# Side-chain recognition at the surface of a Snodgrassella CHAP domain

A site that mixes nonpolar and charged groups poses a problem of compensation: a binder must cover the nonpolar surface while replacing the water it strips from polar neighbors. The target here, a CHAP domain-containing protein from an unclassified Snodgrassella, presents such a site to a 73-residue minibinder. All structures and binding effects described here are inferred by computation, and none has been observed.

Target sequence: MFDDSIPDGNLNPKRNLLQFHNGSPTKPQVDDIIVLGWSKYGHVAIISKVTDNDIEIVQQNPGPTASSRATFPLIYKDGLWKIDSFRVLGYLRKR

Starting binder sequence: MNRIEAKRDKDGNINMTLYRSDGTTATAIATKIGDKEYKPTFSEPSKSLKAHADFLIAEIIMGEDTAIIEFDD

Folding the sequences together gives this model.
Amino acid sequence: MFDDSIPDGNLNPKRNLLQFHNGSPTKPQVDDIIVLGWSKYGHVAIISKVTDNDIEIVQQNPGPTASSRATFPLIYKDGLWKIDSFRVLGYLRKR
Amino acid sequence: MNRIEAKRDKDGNINMTLYRSDGTTATAIATKIGDKEYKPTFSEPSKSLKAHADFLIAEIIMGEDTAIIEFDD
Repeated sequence: MFDDSIPDGNLNPKRNLLQFHNGSPTKPQVDDIIVLGWSKYGHVAIISKVTDNDIEIVQQNPGPTASSRATFPLIYKDGLWKIDSFRVLGYLRKR
Repeated sequence: MNRIEAKRDKDGNINMTLYRSDGTTATAIATKIGDKEYKPTFSEPSKSLKAHADFLIAEIIMGEDTAIIEFDD
């Protein structure tokens, strides 16, 4: 699902979506697919809200006790946007 | 090769069908429960369908008419 070798803003050919690493000069935006953790299948969610200081995501299949929505700090430092969660690999975007 | 196809139905739900390489199928239907939020219900246990469901739902939410994932066993 997420391919570390693809530079930011380039097409992920398997998904036909633009790909950005967490810590990109390109800000995450609403309707990006956020990719969480390492997996052949991946775990994903939809970015539902973005401010300068945080993002909100919506999970479609959270656990039985987990909320479908979560908020993470968003940090801009040295020209780069970092979602403050070690699980986040990056985000995918419709061309 | 296994294939999952997702498509929005006339009621706005997202219908997913897994076509396994052995000719069997499994299905899921995701119903809207909020803004950008859907809850899938599965016809039977399937690790591969469950693992791909949130990505397929996400692609439909992004504005795709259909979403397809193909994968080997």

At the outset, the binder's first helix lays F55, A58, I61 and M62 across a patch that includes target L17, I33, V44 and I46. Binder residues 35 to 38, running from a loop into the fourth strand, meet target D31, Q60, S68 and R69. Each candidate makes a substitution in the working design, the best binder so far, and is compared with it.

1. The D35Q substitution is modeled here, and it appears to impair binding. Binder loop residue 35 hydrogen-bonds to target R69 through its backbone with either side chain, but neighboring K36 loses its packing on target S48. Removing a negative charge near the arginine may also cost some attraction. The working design keeps D35.

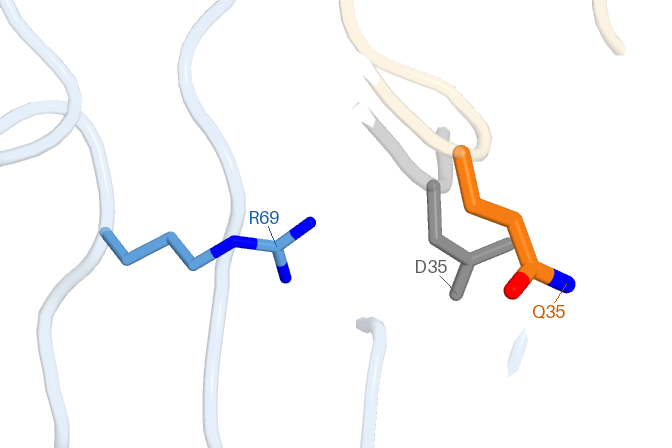
D35Q beside target R69, with the old side chain in gray, the new one in orange and target residues in blue. Each close-up shows one of several predicted models, with close polar atoms joined by dashes; some don't hold up in repeat predictions, and the text doesn't count them.

2. Against the working design, the D54E variant wins on predicted affinity. In the binder helix, aspartate packs on target V44 and Q60. Glutamate, one methylene longer, packs on target H43 and V44 and hydrogen-bonds to both H43 and the V44 backbone. The extra reach plausibly brings the carboxylate to partners that repay its loss of water, outweighing a lost contact between binder P40 and target N61. D54E enters the working design.

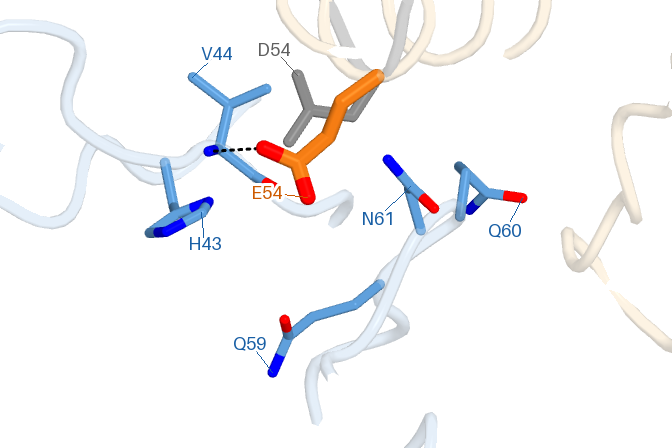
D54E with target H43, V44, Q59, Q60 and N61.

3. Predicted binding with A58T worsens sharply. The helical alanine rests on target I33, whereas the threonine variant yields no reliable model of the complex, so its contacts cannot be read. A hydroxyl facing nonpolar surface, on a branched side chain poorly suited to helices, is a possible cause. A58 stays.

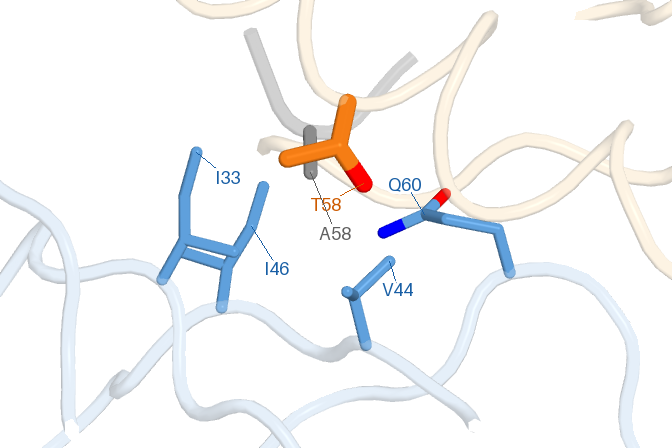
A58T with target I33, V44, I46 and Q60.

4. I68T likely makes the binder neither tighter nor looser. Isoleucine, in the binder's fifth strand, hydrogen-bonds to target R15 through its backbone, while threonine only grazes that residue. Both side chains suit a strand, and neither seems to contribute much to the interface. The substitution is not adopted.

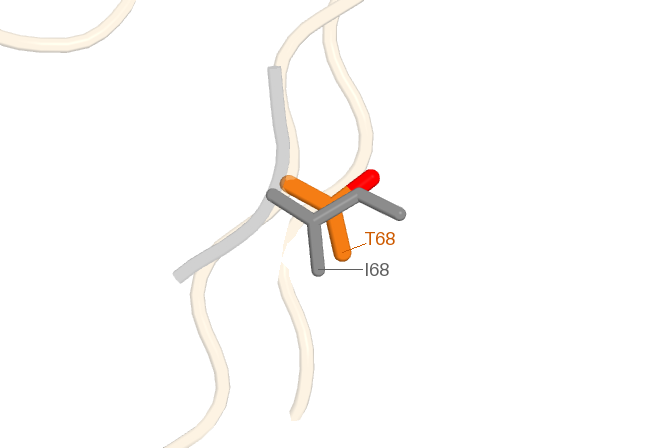
I68T, with no target residue near enough to be drawn.

5. With F55H, binding is expected to stay level with the working design. Phenylalanine projects from the binder helix onto target M1, R15, I33, V44 and L92. Histidine packs only on R15 and V44, but adds a hydrogen bond to R15. The polar gain may offset the lost nonpolar coverage, suggesting that the phenyl ring is replaceable. F55 remains in the working design.

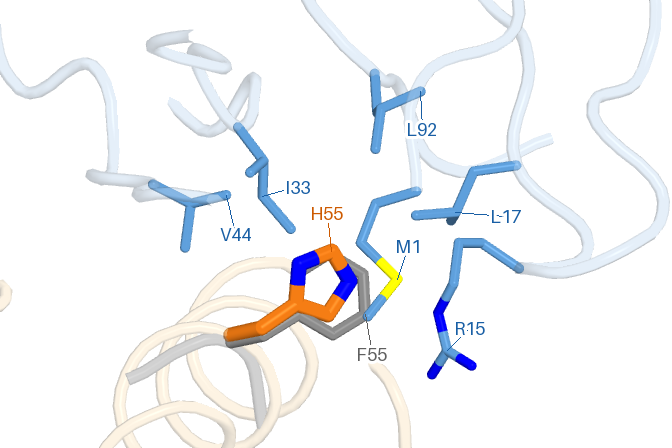
F55H with target M1, R15, L17, I33, V44 and L92.

6. In the model, E37Y appears to impair binding severely. Glutamate in the binder's fourth strand packs on target V58, hydrogen-bonds to S68 and forms a salt bridge with R69. Tyrosine packs on target V58, Q60 and S68 but makes neither polar interaction. Broader packing seems a poor exchange for a carboxylate paired with arginine, and E37 is retained.

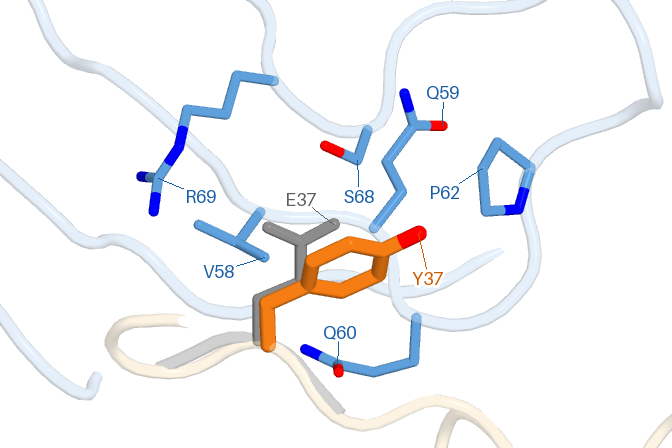
E37Y with target V58, Q59, Q60, P62, S68 and R69.

7. The E37F variant loses heavily to the working design on predicted affinity. Its position on the target cannot be modeled with confidence, so no new contacts can be assigned. Phenylalanine has neither the charge to pair with target R69 nor an oxygen to accept a hydrogen bond from S68, which fits the tyrosine result. Glutamate stays.

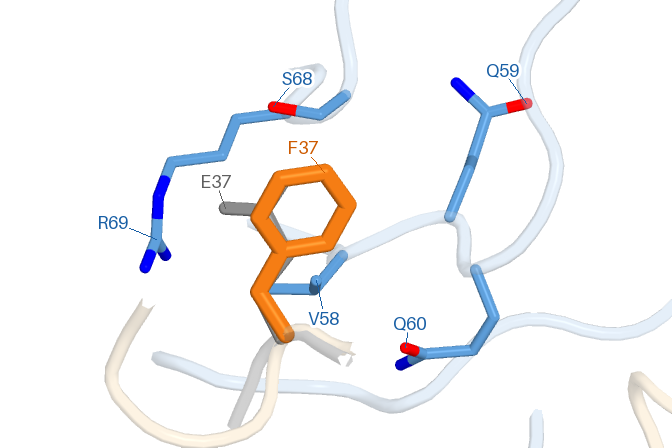
E37F with target V58, Q59, Q60, S68 and R69.

8. Computed binding with A58G worsens. Without the methyl group that packs on target I33, the binder residue merely brushes target I33 and I46, although binder M62 gains contact with target K94. Glycine probably leaves a small void and makes the helix more flexible. The working design keeps alanine.

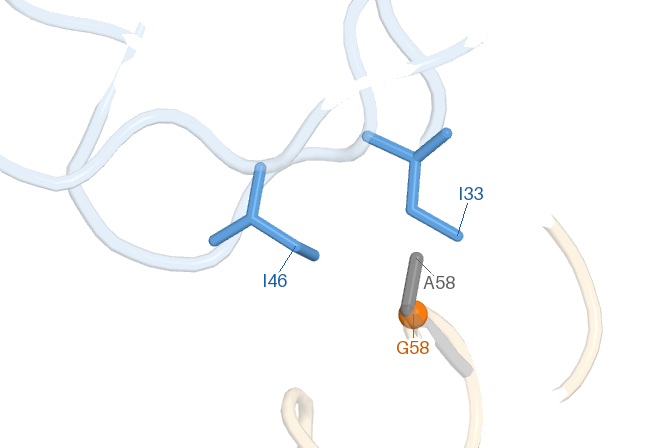
A58G with target I33 and I46.

9. E37M is predicted to make a much looser binder. Methionine packs against target R69 in place of glutamate's salt bridge, S68 hydrogen bond and V58 contact. Binder D35 also loses its backbone bond to R69, and other contacts shift in both directions. Since a flexible, unbranched side chain fares poorly just as the rings do, the missing carboxylate is the likeliest common cause. E37 is kept.

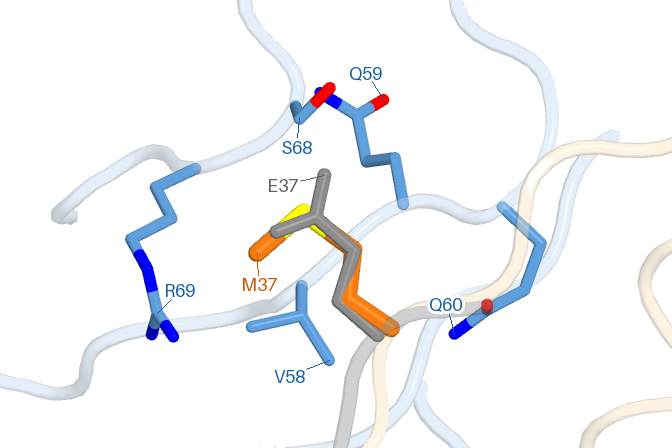
E37M with target V58, Q59, Q60, S68 and R69.

10. Once I69L is introduced, binding is expected to decrease. Either isomer, in the binder's fifth strand, makes only glancing contact with target R15. Binder I68 loses its backbone bond to R15 and M62 its packing on target D31, while binder P40 and S48 gain contacts with target N61 and Y41. The effect may be indirect, since leucine favors strands less than isoleucine does. I69 stays.

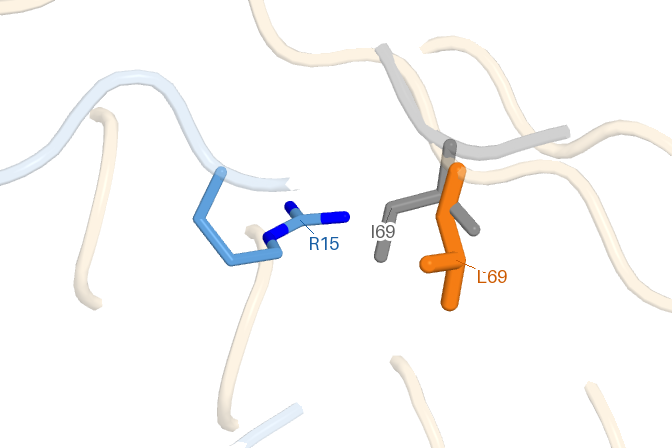
I69L beside target R15.

11. The modeled substitution Y38V appears to impair binding greatly. This binder strand residue keeps its backbone hydrogen bond to target Q60, and valine even adds packing there. Elsewhere, binder M62 loses contact with target D31 and binder S48 gains one with target Y41. These changes do not explain so large a penalty; the ring may support the binder's own fold. Y38 is retained.

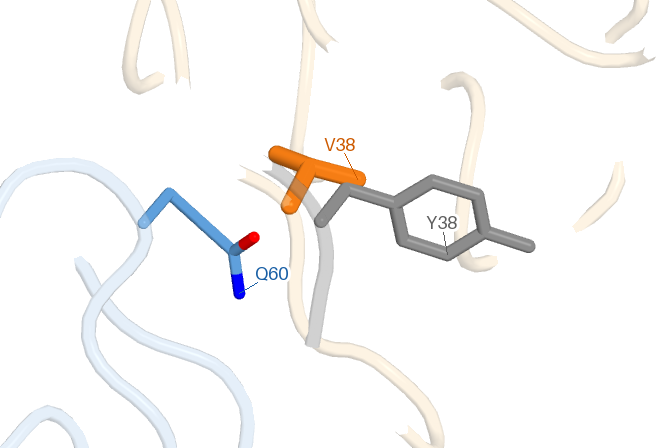
Y38V beside target Q60.

12. Against the working design, the A58I variant loses on predicted affinity. Isoleucine extends alanine's contact with target I33 to V44, A45, I46 and Q60. However, binder E54 loses packing on target V44, F55 on target L92, and K36 on target S48, with some gains at binder P40 and M62. The added bulk may unseat its neighbors, though size alone cannot explain why the smaller threonine fares worse. Alanine remains.

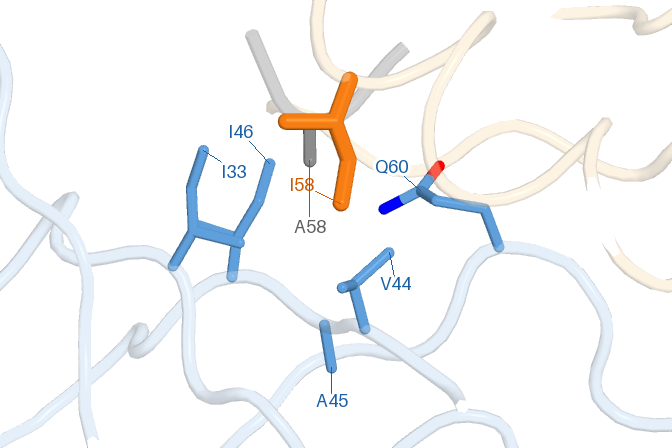
A58I with target I33, V44, A45, I46 and Q60.

13. Binding with I61T is predicted to worsen. Both residues pack from the binder helix onto target I46, so the pattern of contacts does not distinguish them. Threonine presumably covers less nonpolar surface and brings a hydroxyl to a partner that cannot hydrogen-bond with it. The working design keeps I61.

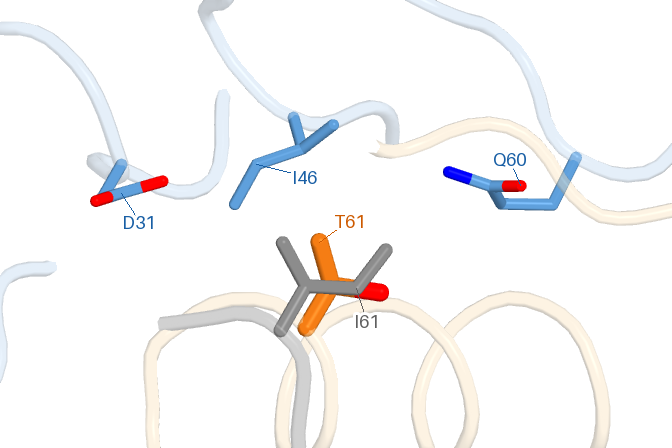
I61T with target D31, I46 and Q60.

14. E54F likely makes the binder looser. Phenylalanine packs on target Q60 and P62, giving up glutamate's hydrogen bonds to target H43 and the V44 backbone. Beyond the helix, binder E64 gains a salt bridge with target K94 as G63 loses its backbone bond to the same lysine. Position 54 seems to reward a well-placed hydrogen-bond acceptor more than bulk, and E54 stays.

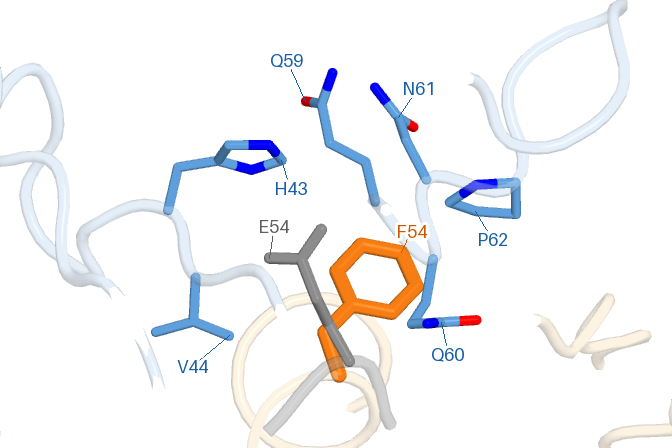
E54F with target H43, V44, Q59, Q60, N61 and P62.

15. With F55M, binding is expected to increase relative to the working design. Methionine preserves the ring's packing on target M1, R15, I33 and V44, giving up only L92, and binder M62 gains packing on target K94. A flexible chain may fit this surface more closely than a rigid ring, while retaining nonpolar contacts that histidine lacks. F55M is carried forward.

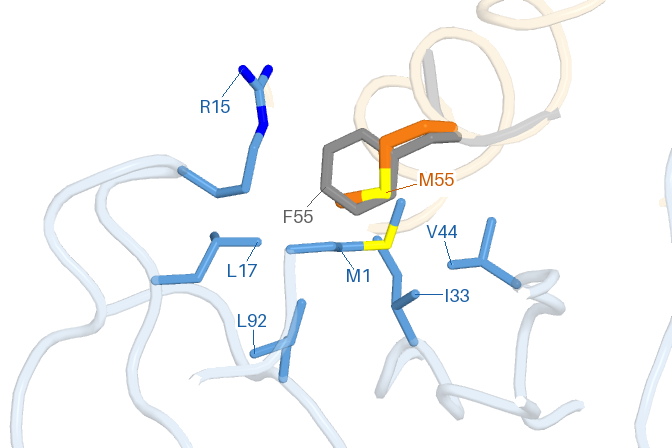
F55M with target M1, R15, L17, I33, V44 and L92.

16. K50I, as modeled, appears to impair binding. The lysine in the binder helix lies just within reach of target N61, and isoleucine makes no consistent contact with the target. Binder E54 gains packing on target H43, so the contacts offer little explanation. A branched nonpolar residue may simply suit this peripheral helical position less well. K50 is kept.

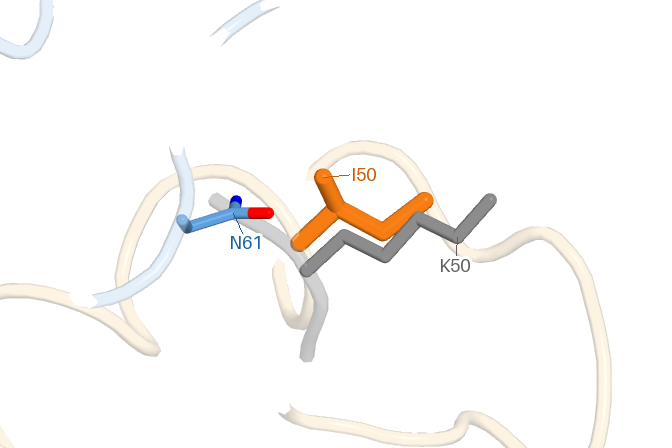
K50I beside target N61.

17. The M62W variant loses by a wide margin on predicted affinity. Methionine, at the end of the binder helix, packs on target L17, D31, I33, R93 and K94. Tryptophan keeps the packing on L17, I33 and K94, hydrogen-bonds to the D31 backbone and bonds to K94 through its own backbone. Yet the R93 contact disappears, binder I61 leaves target Q60, and binder G63 loses its bond to K94. The rigid indole may be too large to seat without displacing its neighbors. M62 stays.

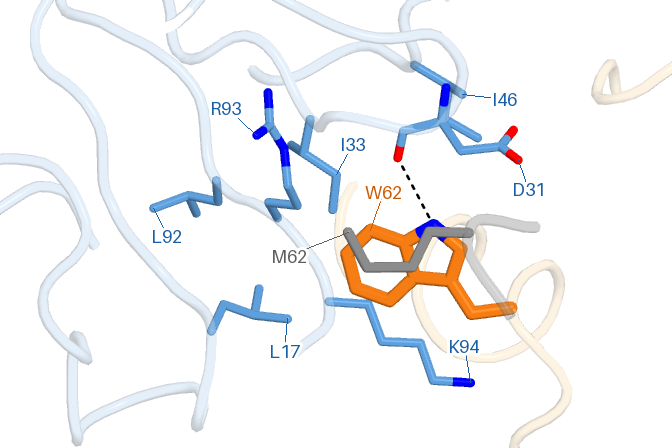
M62W with target L17, D31, I33, I46, L92, R93 and K94.

18. Predicted binding with I68T holds, this time in a working design that contains M55. Threonine and isoleucine both make the backbone hydrogen bond to target R15. An interaction through the main chain can tolerate a change of side chain, which fits the earlier tie. I68 is left in place.

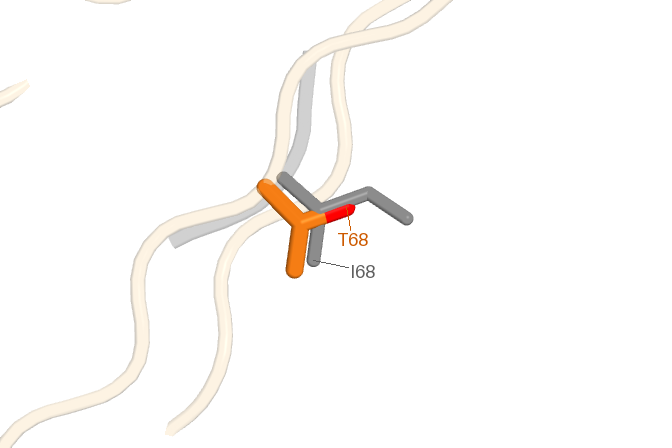
I68T, with no target residue drawn because none lies close enough.

The best design overall is D54E+F55M. It is predicted to bind far better than the starting binder, and its interface is modeled with confidence.

Final binder sequence: MNRIEAKRDKDGNINMTLYRSDGTTATAIATKIGDKEYKPTFSEPSKSLKAHAEMLIAEIIMGEDTAIIEFDD

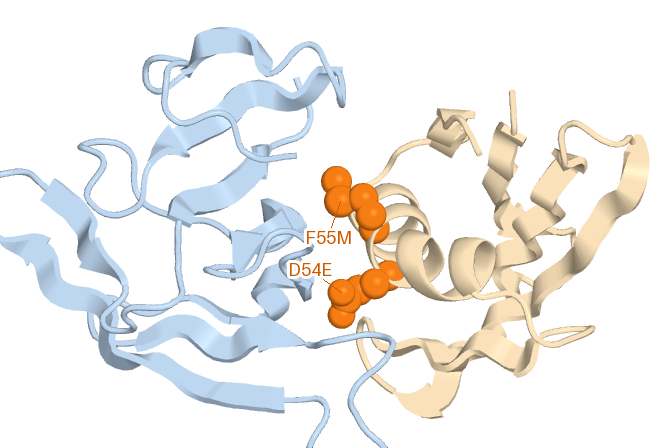
The final complex, with the target in pale blue, the binder in pale orange and the substituted side chains E54 and M55 as orange spheres.

For this target, the predictions favor a binder with two carboxylates and a closely fitted nonpolar helix face. Glutamate at binder position 37 pairs with target R69 and S68, and every uncharged replacement tried carries a large predicted penalty. Glutamate at 54 reaches target H43 and the V44 backbone, and is preferred to both the shorter aspartate and phenylalanine.

On the helix face, the predictions favor flexible methionines at binder positions 55 and 62, alanine at 58 against target I33, and isoleucine at 61 against target I46. They disfavor tryptophan at 62, threonine at 58 or 61, and either shrinking or enlarging the alanine. Binder D35, Y38, K50 and I69 are also best kept, although their direct contacts do not fully explain why, whereas position 68 accepts isoleucine or threonine. Extra contact alone is a poor guide here: the predictions favor side chains that satisfy the target's polar groups and fit its surface without disturbing their neighbors.